Student: The target is a bacterial DUF1934 domain-containing protein: MKEDYLITIHGTMEQDGESDSVKLMTRGSFVKRNGSFFISYKETEATGYAGCVTTVKVEDSHKVSMLRFGPAPSQLVIEKGRRHVCHYETGHGSLSLGVAADEIHSRLSDEGGTVRFSYLLDMETAAVSRNIVKITVKPAN

The starting nanobody is: QLQLVESGGGLVQAGGSMRLSCAASRKIRYSMVGWHRQAPGKQRELVAKIYGDRTDYADSVKGRFTISRDNTKNTVYLQMNSLKVEDTAVYYCAAFDQLRGYFYWGQGTQVTVSS

A model of the two together, with the target as the first chain:
């Protein structure tokens, strides 16, 4: 994997009128294939997922898939108009989450750009959080 | 990035009580946090979980164990009452990062219930 891009991910979790945010900055790849954009980066030991590669597939402003490949695979599918049930491997069983898209706004081009999306998570039908993610991609110098 | 450290384990007689603590290195208010246990030769199993204002328990501990959270201390507790020999296990704290799908485990604390 060529790591020619700087990828910045800002995530915000909102619950009960309160919020918290996290930021990740990493190098990775960015490609357009068959009309979709793919943002990929290697997980590190700091996340506990070393050996995995995370890929964010952006299909216009309609669908975003966050896919983890490797020994601990997972997927999170955020699609306007369709609720998905997503499964995460924990090493000792799986966790199931309901995911409903709120907003998706992509301004990605062949040179990079920004995608912002928000979604509601539930666990066994109980609301957990509203999540807002902004990913910025630019060529690394 | 999230570190979890369990404490409070040890030896206790059947019928006794014990409280486990799970201290987190970052804010856990927005996370699902669970206690799991692994007895020798068995698979690790969920015992209790807390998320938002909800709690859930395995049938085998319902009515005897209580999970709670102190967000000012970033700590989750497991109060274990009416302990049985079959509760003997290593108890692990786990937390889920919903934004990136990361699941974090502590290193565990041993609980031994003697008859």
């Amino acid at each position: 994997m060529k790591e020619d891009y700087l990828i910045t991910i800002h995530g915000t979790m909102e619950q009960d009128g309160e919020s918290d945010s996290v930021k990740l900055m990493t190098r990775g790849s960015f490609v357009k294939r068959n009309g979709s954009f793919f943002i990929s980066y290697k997980e590190t030991e700091a996340t506990g997922y070393a050996g995995c590669v995370t890929t964010v597939k952006v299909e216009d402003s309609h669908k975003v898939s966050m896919l983890r490949f490797g020994p601990a695979p997972s997927q999170l599918v955020i699609e306007k108009g369709r609720r998905h049930v997503c499964h995460y491997e924990t090493g000792h069983g799986s966790l199931s989450l309901g995911v409903a898209a709120d907003e998706i706004h992509s301004r990605l081009s062949d040179e990079g750009g920004t995608v912002r999306f928000s979604y509601l998570l539930d666990m066994e039908t109980a609301a957990v959080s509203r999540n807002i993610v902004k990913i910025t991609v630019k060529p690394a110098n | 990035q999230l570190q979890l450290v369990e404490s409070g384990g040890g030896l206790v007689q059947a019928g006794g009580s014990m409280r486990l603590s799970c201290a987190a290195s970052r804010k856990i208010r927005y996370s699902m946090v669970g206690w799991h246990r692994q007895a020798p030769g068995k698979q690790r199993e969920l015992v209790a979980k807390i998320y938002g204002d909800r709690t859930d328990y395995a049938d085998s501990v319902k009515g005897r164990f209580t999970i709670s959270r102190d967000n000012t201390k970033n700590t989750v507790y497991l109060q274990m009452n009416s302990l049985k020999v079959e509760d003997t296990a290593v108890y692990y704290c786990a937390a889920f990062d919903q934004l990136r799908g990361y699941f974090y485990w502590g290193q565990g604390t041993q609980v031994t219930v003697s008859s």

Tutor: All structures and outcomes here are computed, not measured.

Student: Is the Gln98 to Tyr variant a stronger or weaker binder than the start?

Tutor: Weaker, by prediction. In the binder's CDR3, Gln98 rests against target Leu121. The variant has no reliable pose, so contacts cannot explain the loss.

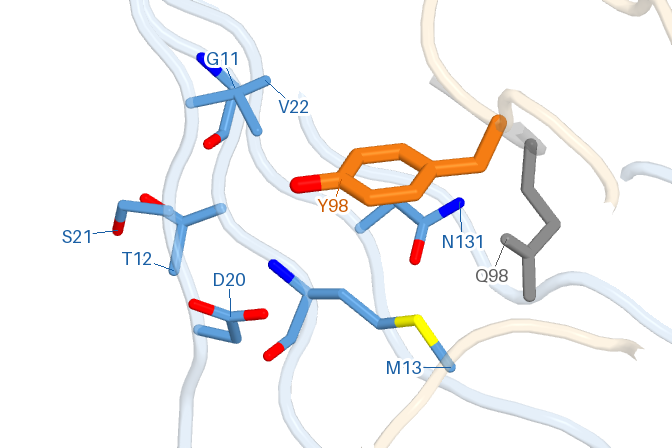
Gln98 to Tyr, with the old side chain gray, the new one orange, and target residues including Met13, Asp20 and Val22 blue. Each close-up shows one of several predicted models, with close polar atoms joined by dashes; the text follows the consensus of the predictions, so the two can differ.

Student: What happens to affinity with Leu99 to Arg?

Tutor: Predicted affinity falls. Binder Leu99 lies against target Gly11 and Met13. The variant cannot be placed with confidence, but a long, charged side chain may suit this nonpolar spot poorly.

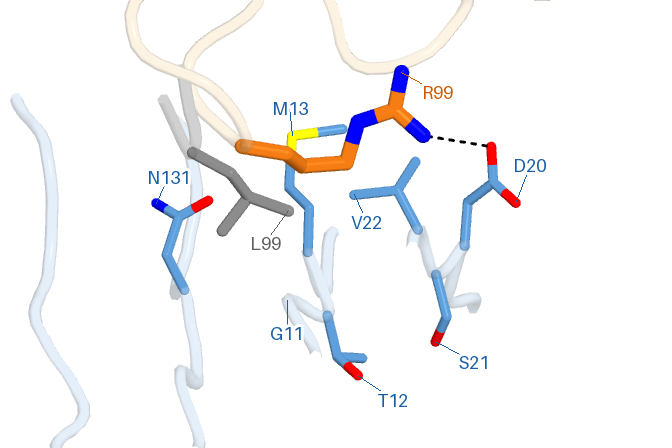
Leu99 to Arg, with target Gly11, Met13 and Asn131.

Student: Would Tyr51 to Leu be a step backward?

Tutor: No, a predicted step forward, and it becomes the parent for further replacements. In CDR2, tyrosine touches target Met123, while leucine touches Val128 as well. A compact aliphatic group probably fits this hydrophobic pair better. Binder Arg29 and Gly101 also gain backbone hydrogen bonds to the target.

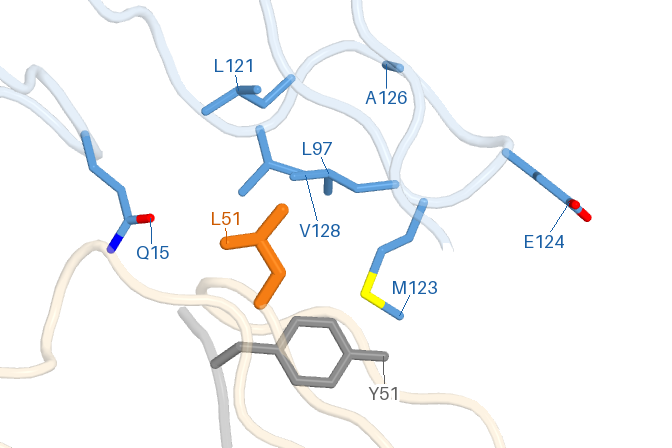
Tyr51 to Leu, with target Met123 and Val128.

Student: Verdict on Gly34 to His together with Phe103 to Leu?

Tutor: Beneficial in the model, and both carry forward. Binder Gly34 has no steady contact, whereas histidine hydrogen-bonds to target Tyr88 and leans on Leu95. Binder position 103 keeps its backbone bond to target Tyr49 and shifts its packing from Tyr88 to Thr90. The histidine may fill unused space, but neither replacement can be credited alone.

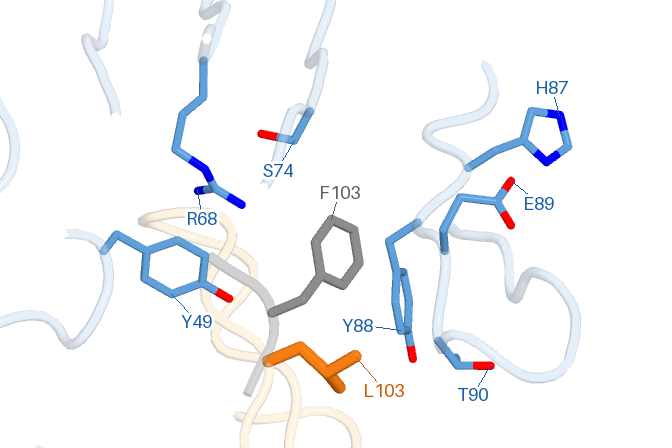
Phe103 to Leu, with target Tyr49, Tyr88 and Thr90.

Student: Quick check on Asp53 to Glu with Arg100 to Gly: gain, loss, or wash?

Tutor: A large predicted loss. Binder position 53 stays negative beside target Asp16, while position 100 loses its backbone hydrogen bond to target Arg68. Glycine might also loosen CDR3, though the two replacements' effects cannot be separated.

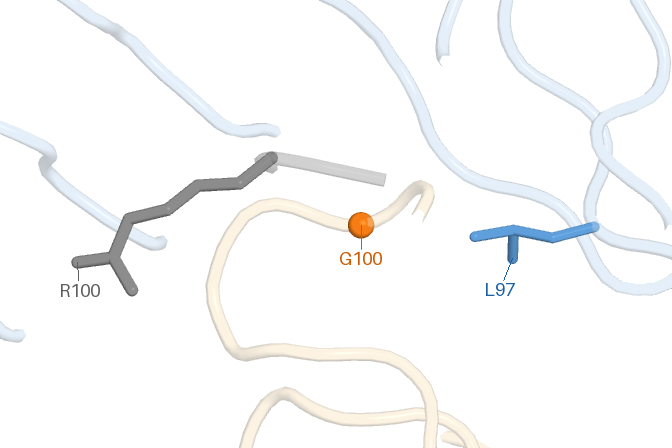
Arg100 to Gly, with target Leu97 and the old binder laid onto the new pose.

Student: Is the Leu51 to His variant stronger or weaker than the parent?

Tutor: Much weaker, as modelled. Leucine contacts target Val128 in this parent. Histidine adds Leu121, Met123 and a hydrogen bond to Ser129, but binder Tyr30 loses its hydrogen bonding to target Asp20. As with tyrosine, a polar ring seems ill suited to this greasy patch, however much it touches.

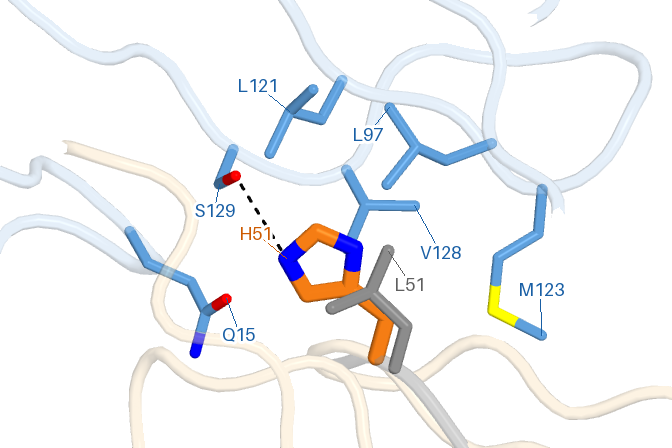
Leu51 to His, with target Leu121, Met123, Val128 and Ser129.

Student: What happens to affinity with Tyr102 to Arg?

Tutor: Predicted affinity holds steady, and the parent stays. Tyrosine hydrogen-bonds to target Glu43 and lies against Thr47 and Tyr49. Arginine instead bonds to the Thr47 backbone and lies along Gly48 and Tyr49, apparently an even trade.

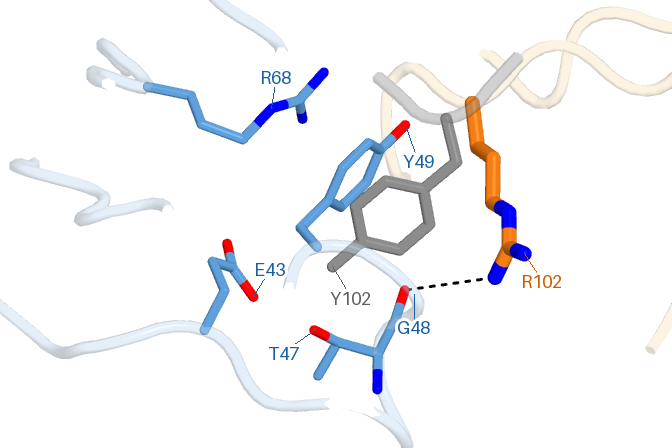
Tyr102 to Arg, with target Glu43, Thr47 and Tyr49.

Student: Would Tyr104 to Asn be a step backward?

Tutor: Yes, predicted binding worsens sharply. Tyrosine hydrogen-bonds to the backbone of target Thr47, while the shorter asparagine bonds to Tyr49. Binder Gln1 also loses its backbone pairing with target Ala46, so tyrosine's reach may help secure this target loop.

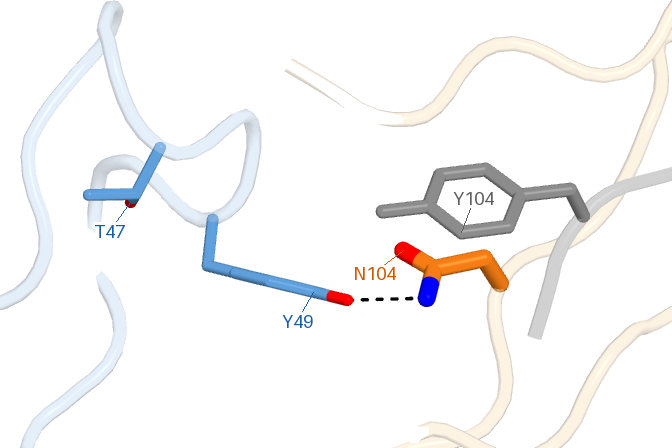
Tyr104 to Asn, with target Thr47 and Tyr49.

Student: Verdict on Tyr102 to Ser?

Tutor: Detrimental, by prediction. Serine still touches target Tyr49 but gives up Glu43 and Thr47. Arginine loses the Glu43 bond without penalty, so what matters is probably a side chain long enough to cover the loop.

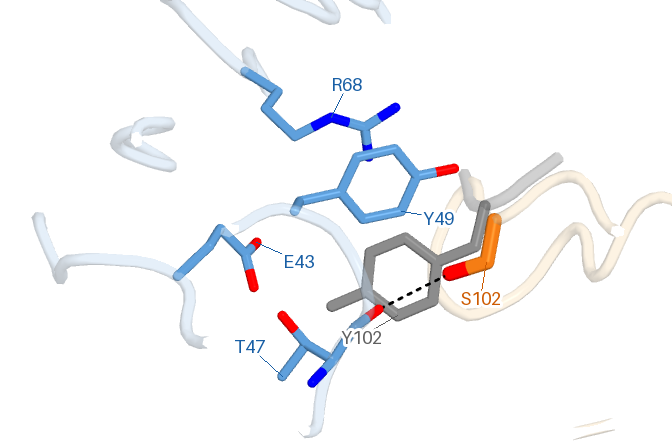
Tyr102 to Ser, with target Glu43, Thr47 and Tyr49.

Student: Gly101 to Tyr: gain, loss, or wash?

Tutor: A computed loss. The backbone bond to target Arg68 survives, and the ring adds contact with Ser74, Leu76 and Cys86. However, binder Tyr102 and Tyr104 both let go of target Thr47, suggesting that the added bulk displaces neighbouring CDR3 residues.

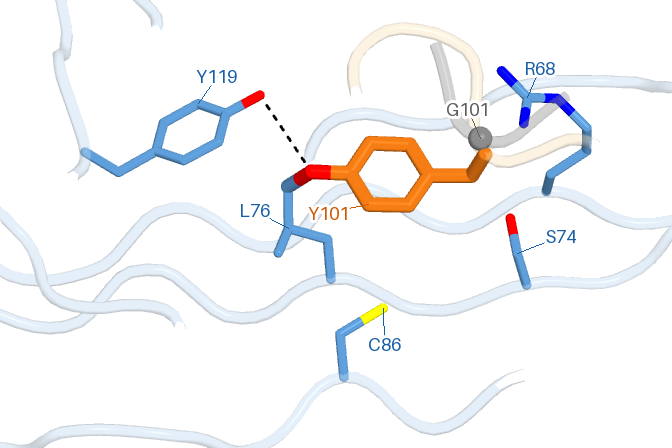
Gly101 to Tyr, with target Arg68, Ser74, Leu76 and Cys86.

Student: Is the Leu103 to Ile variant stronger or weaker than the parent?

Tutor: Far weaker in the prediction. The backbone bond to target Tyr49 remains, but packing moves from Thr90 to Tyr88. Binder Met32 and His34 both lose hold of that same Tyr88. Isoleucine branches closer to the backbone and may disturb the fit around this ring.

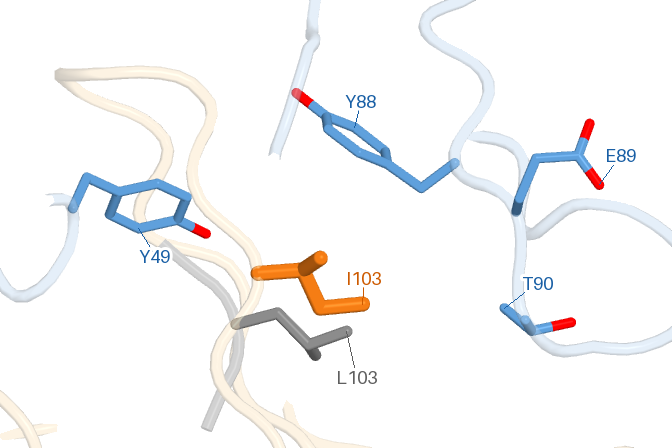
Leu103 to Ile, with target Tyr49, Tyr88 and Thr90.

Student: What happens to affinity with Ile50 to Gln?

Tutor: Predicted affinity rises, making this the new parent. Isoleucine has no stable target contact, and glutamine only grazes target Met123, which explains little. The benefit may be indirect, since binder Leu51 regains target Met123 and binder Tyr104 settles against target Thr47.

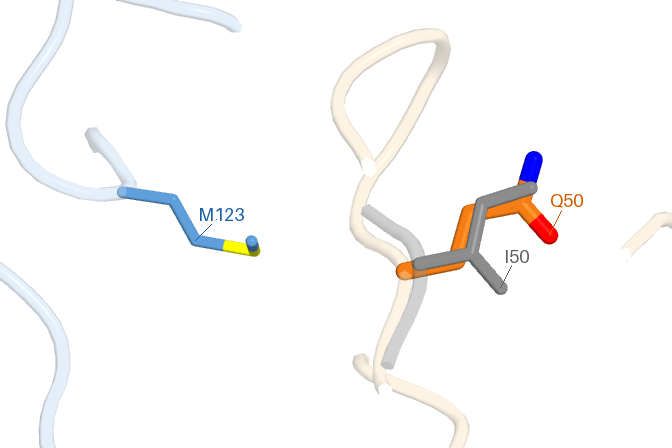
Ile50 to Gln, with target Met123.

Student: Would Gly52 to Leu with Phe96 to Met be a step backward?

Tutor: Yes, modelled binding worsens greatly. Binder Gly52 just brushes target Gln15, Asp16 and Val128, while binder Phe96 sits against target Tyr88 and Leu97. No dependable pose emerges for the variant, and neither replacement can be singled out.

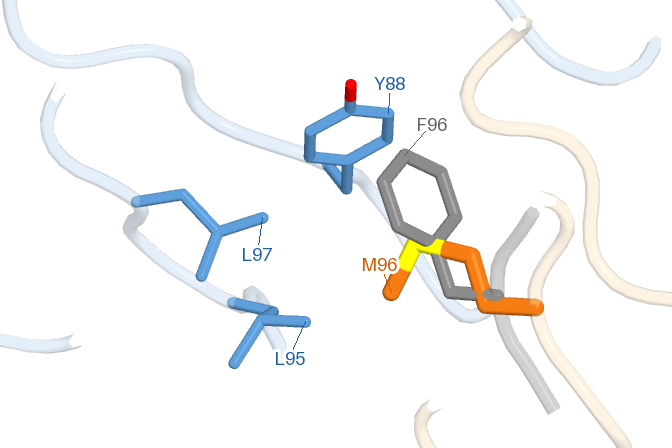
Phe96 to Met, with target Tyr88, Leu95 and Leu97.

Student: Verdict on Gln98 to Tyr with Leu103 to Asp?

Tutor: Strongly detrimental, by prediction. The parent's Gln98 meets target Leu97 and Leu121, and its Leu103 meets target Tyr88 and Thr90. The variant's pose is uncertain. Tyr98 alone is unfavorable in the starting design, and burying aspartate's charge could add to the cost.

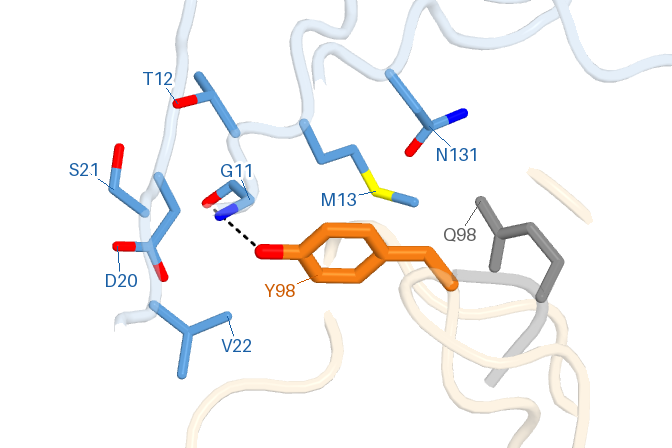
Gln98 to Tyr, with target Met13, Asp20 and Val22.

Student: Leu99 to Val: gain, loss, or wash?

Tutor: A predicted loss. Leucine spans target Met13 and Asn131, whereas valine reaches only Met13, and binder Tyr30 loses its bond to the backbone of target Asp20. Alongside the arginine result, this suggests that both length and nonpolar character matter.

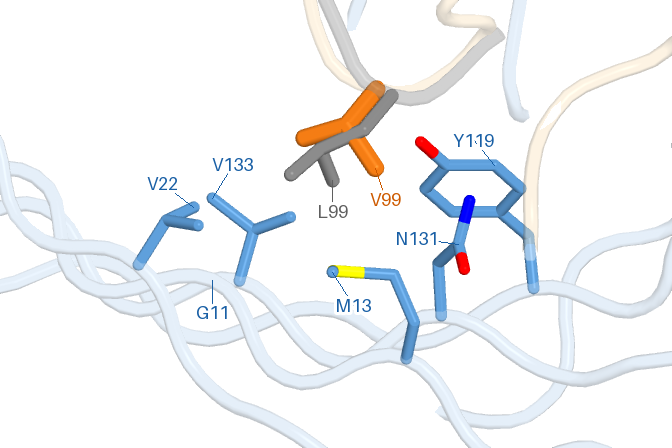
Leu99 to Val, with target Met13 and Asn131.

Student: Is the Leu103 to Tyr variant stronger or weaker than the parent?

Tutor: Weaker, as computed. Tyrosine keeps target Tyr49 and Thr90 and adds a hydrogen bond to the Glu89 backbone, but leaves Tyr88. Binder Lys27 and Tyr30 also lose interactions with target Asp20, so the larger ring may shift the whole binder.

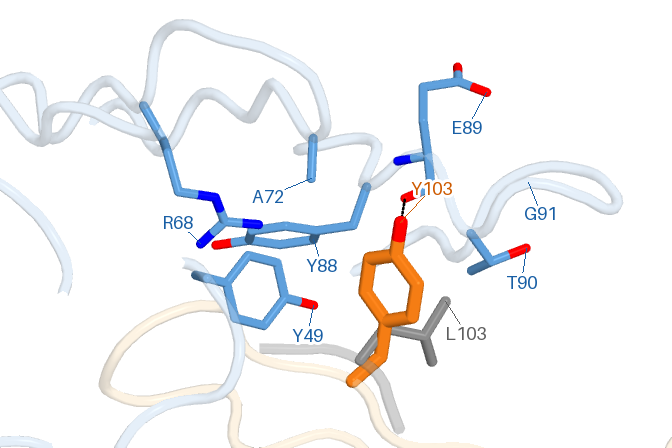
Leu103 to Tyr, with target Tyr88, Glu89 and Thr90.

Student: What happens to affinity with Gly52 to Phe?

Tutor: Predicted affinity falls steeply. Where glycine makes only glancing contact, the ring presses on target Gln15, Val128 and Ser129. Binder Arg29 and Tyr30 lose their hydrogen bonds to target Gln15 and Asp20, respectively, as though the bulk pries CDR1 away.

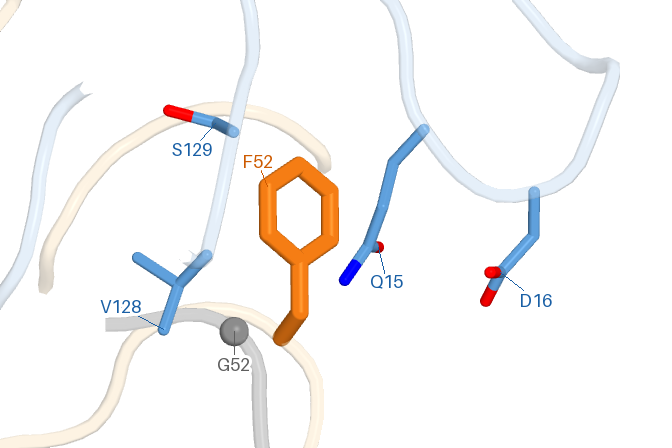
Gly52 to Phe, with target Gln15, Val128 and Ser129.

Student: Which design comes out best overall?

Tutor: The one carrying Gly34 to His, Ile50 to Gln, Tyr51 to Leu and Phe103 to Leu. It has a confidently modelled interface and is predicted to bind far better than the start.

Its sequence is: QLQLVESGGGLVQAGGSMRLSCAASRKIRYSMVHWHRQAPGKQRELVAKQLGDRTDYADSVKGRFTISRDNTKNTVYLQMNSLKVEDTAVYYCAAFDQLRGYLYWGQGTQVTVSS

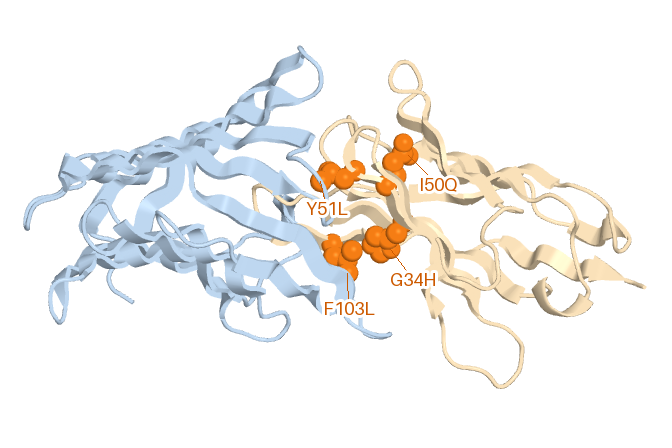
The final complex, with the target pale blue, the binder pale orange and side chains that differ from the start as orange spheres.

Student: What does this target want from a binder?

Tutor: The predictions favor well-fitted nonpolar side chains against its strands: binder Leu51 on target Met123 and Val128, binder Leu99 on target Met13, and binder Met32, Phe96 and Leu103 around target Tyr88, to which binder His34 hydrogen-bonds. They also prefer glutamine at binder positions 50 and 98 to the alternatives seen.

Polar contacts complete the modelled interface, with binder Tyr30 holding target Asp20 and binder Tyr104 holding target Thr47. Binder position 102 appears to need a long side chain, with tyrosine and arginine about equal.

In the binder, the predictions argue against bulk at Gly52 or Gly101, polar rings at 51, arginine or valine at 99, shorter side chains at 102 or 104, and isoleucine or tyrosine at 103. New local contacts often fail to pay when hydrogen bonds elsewhere are lost.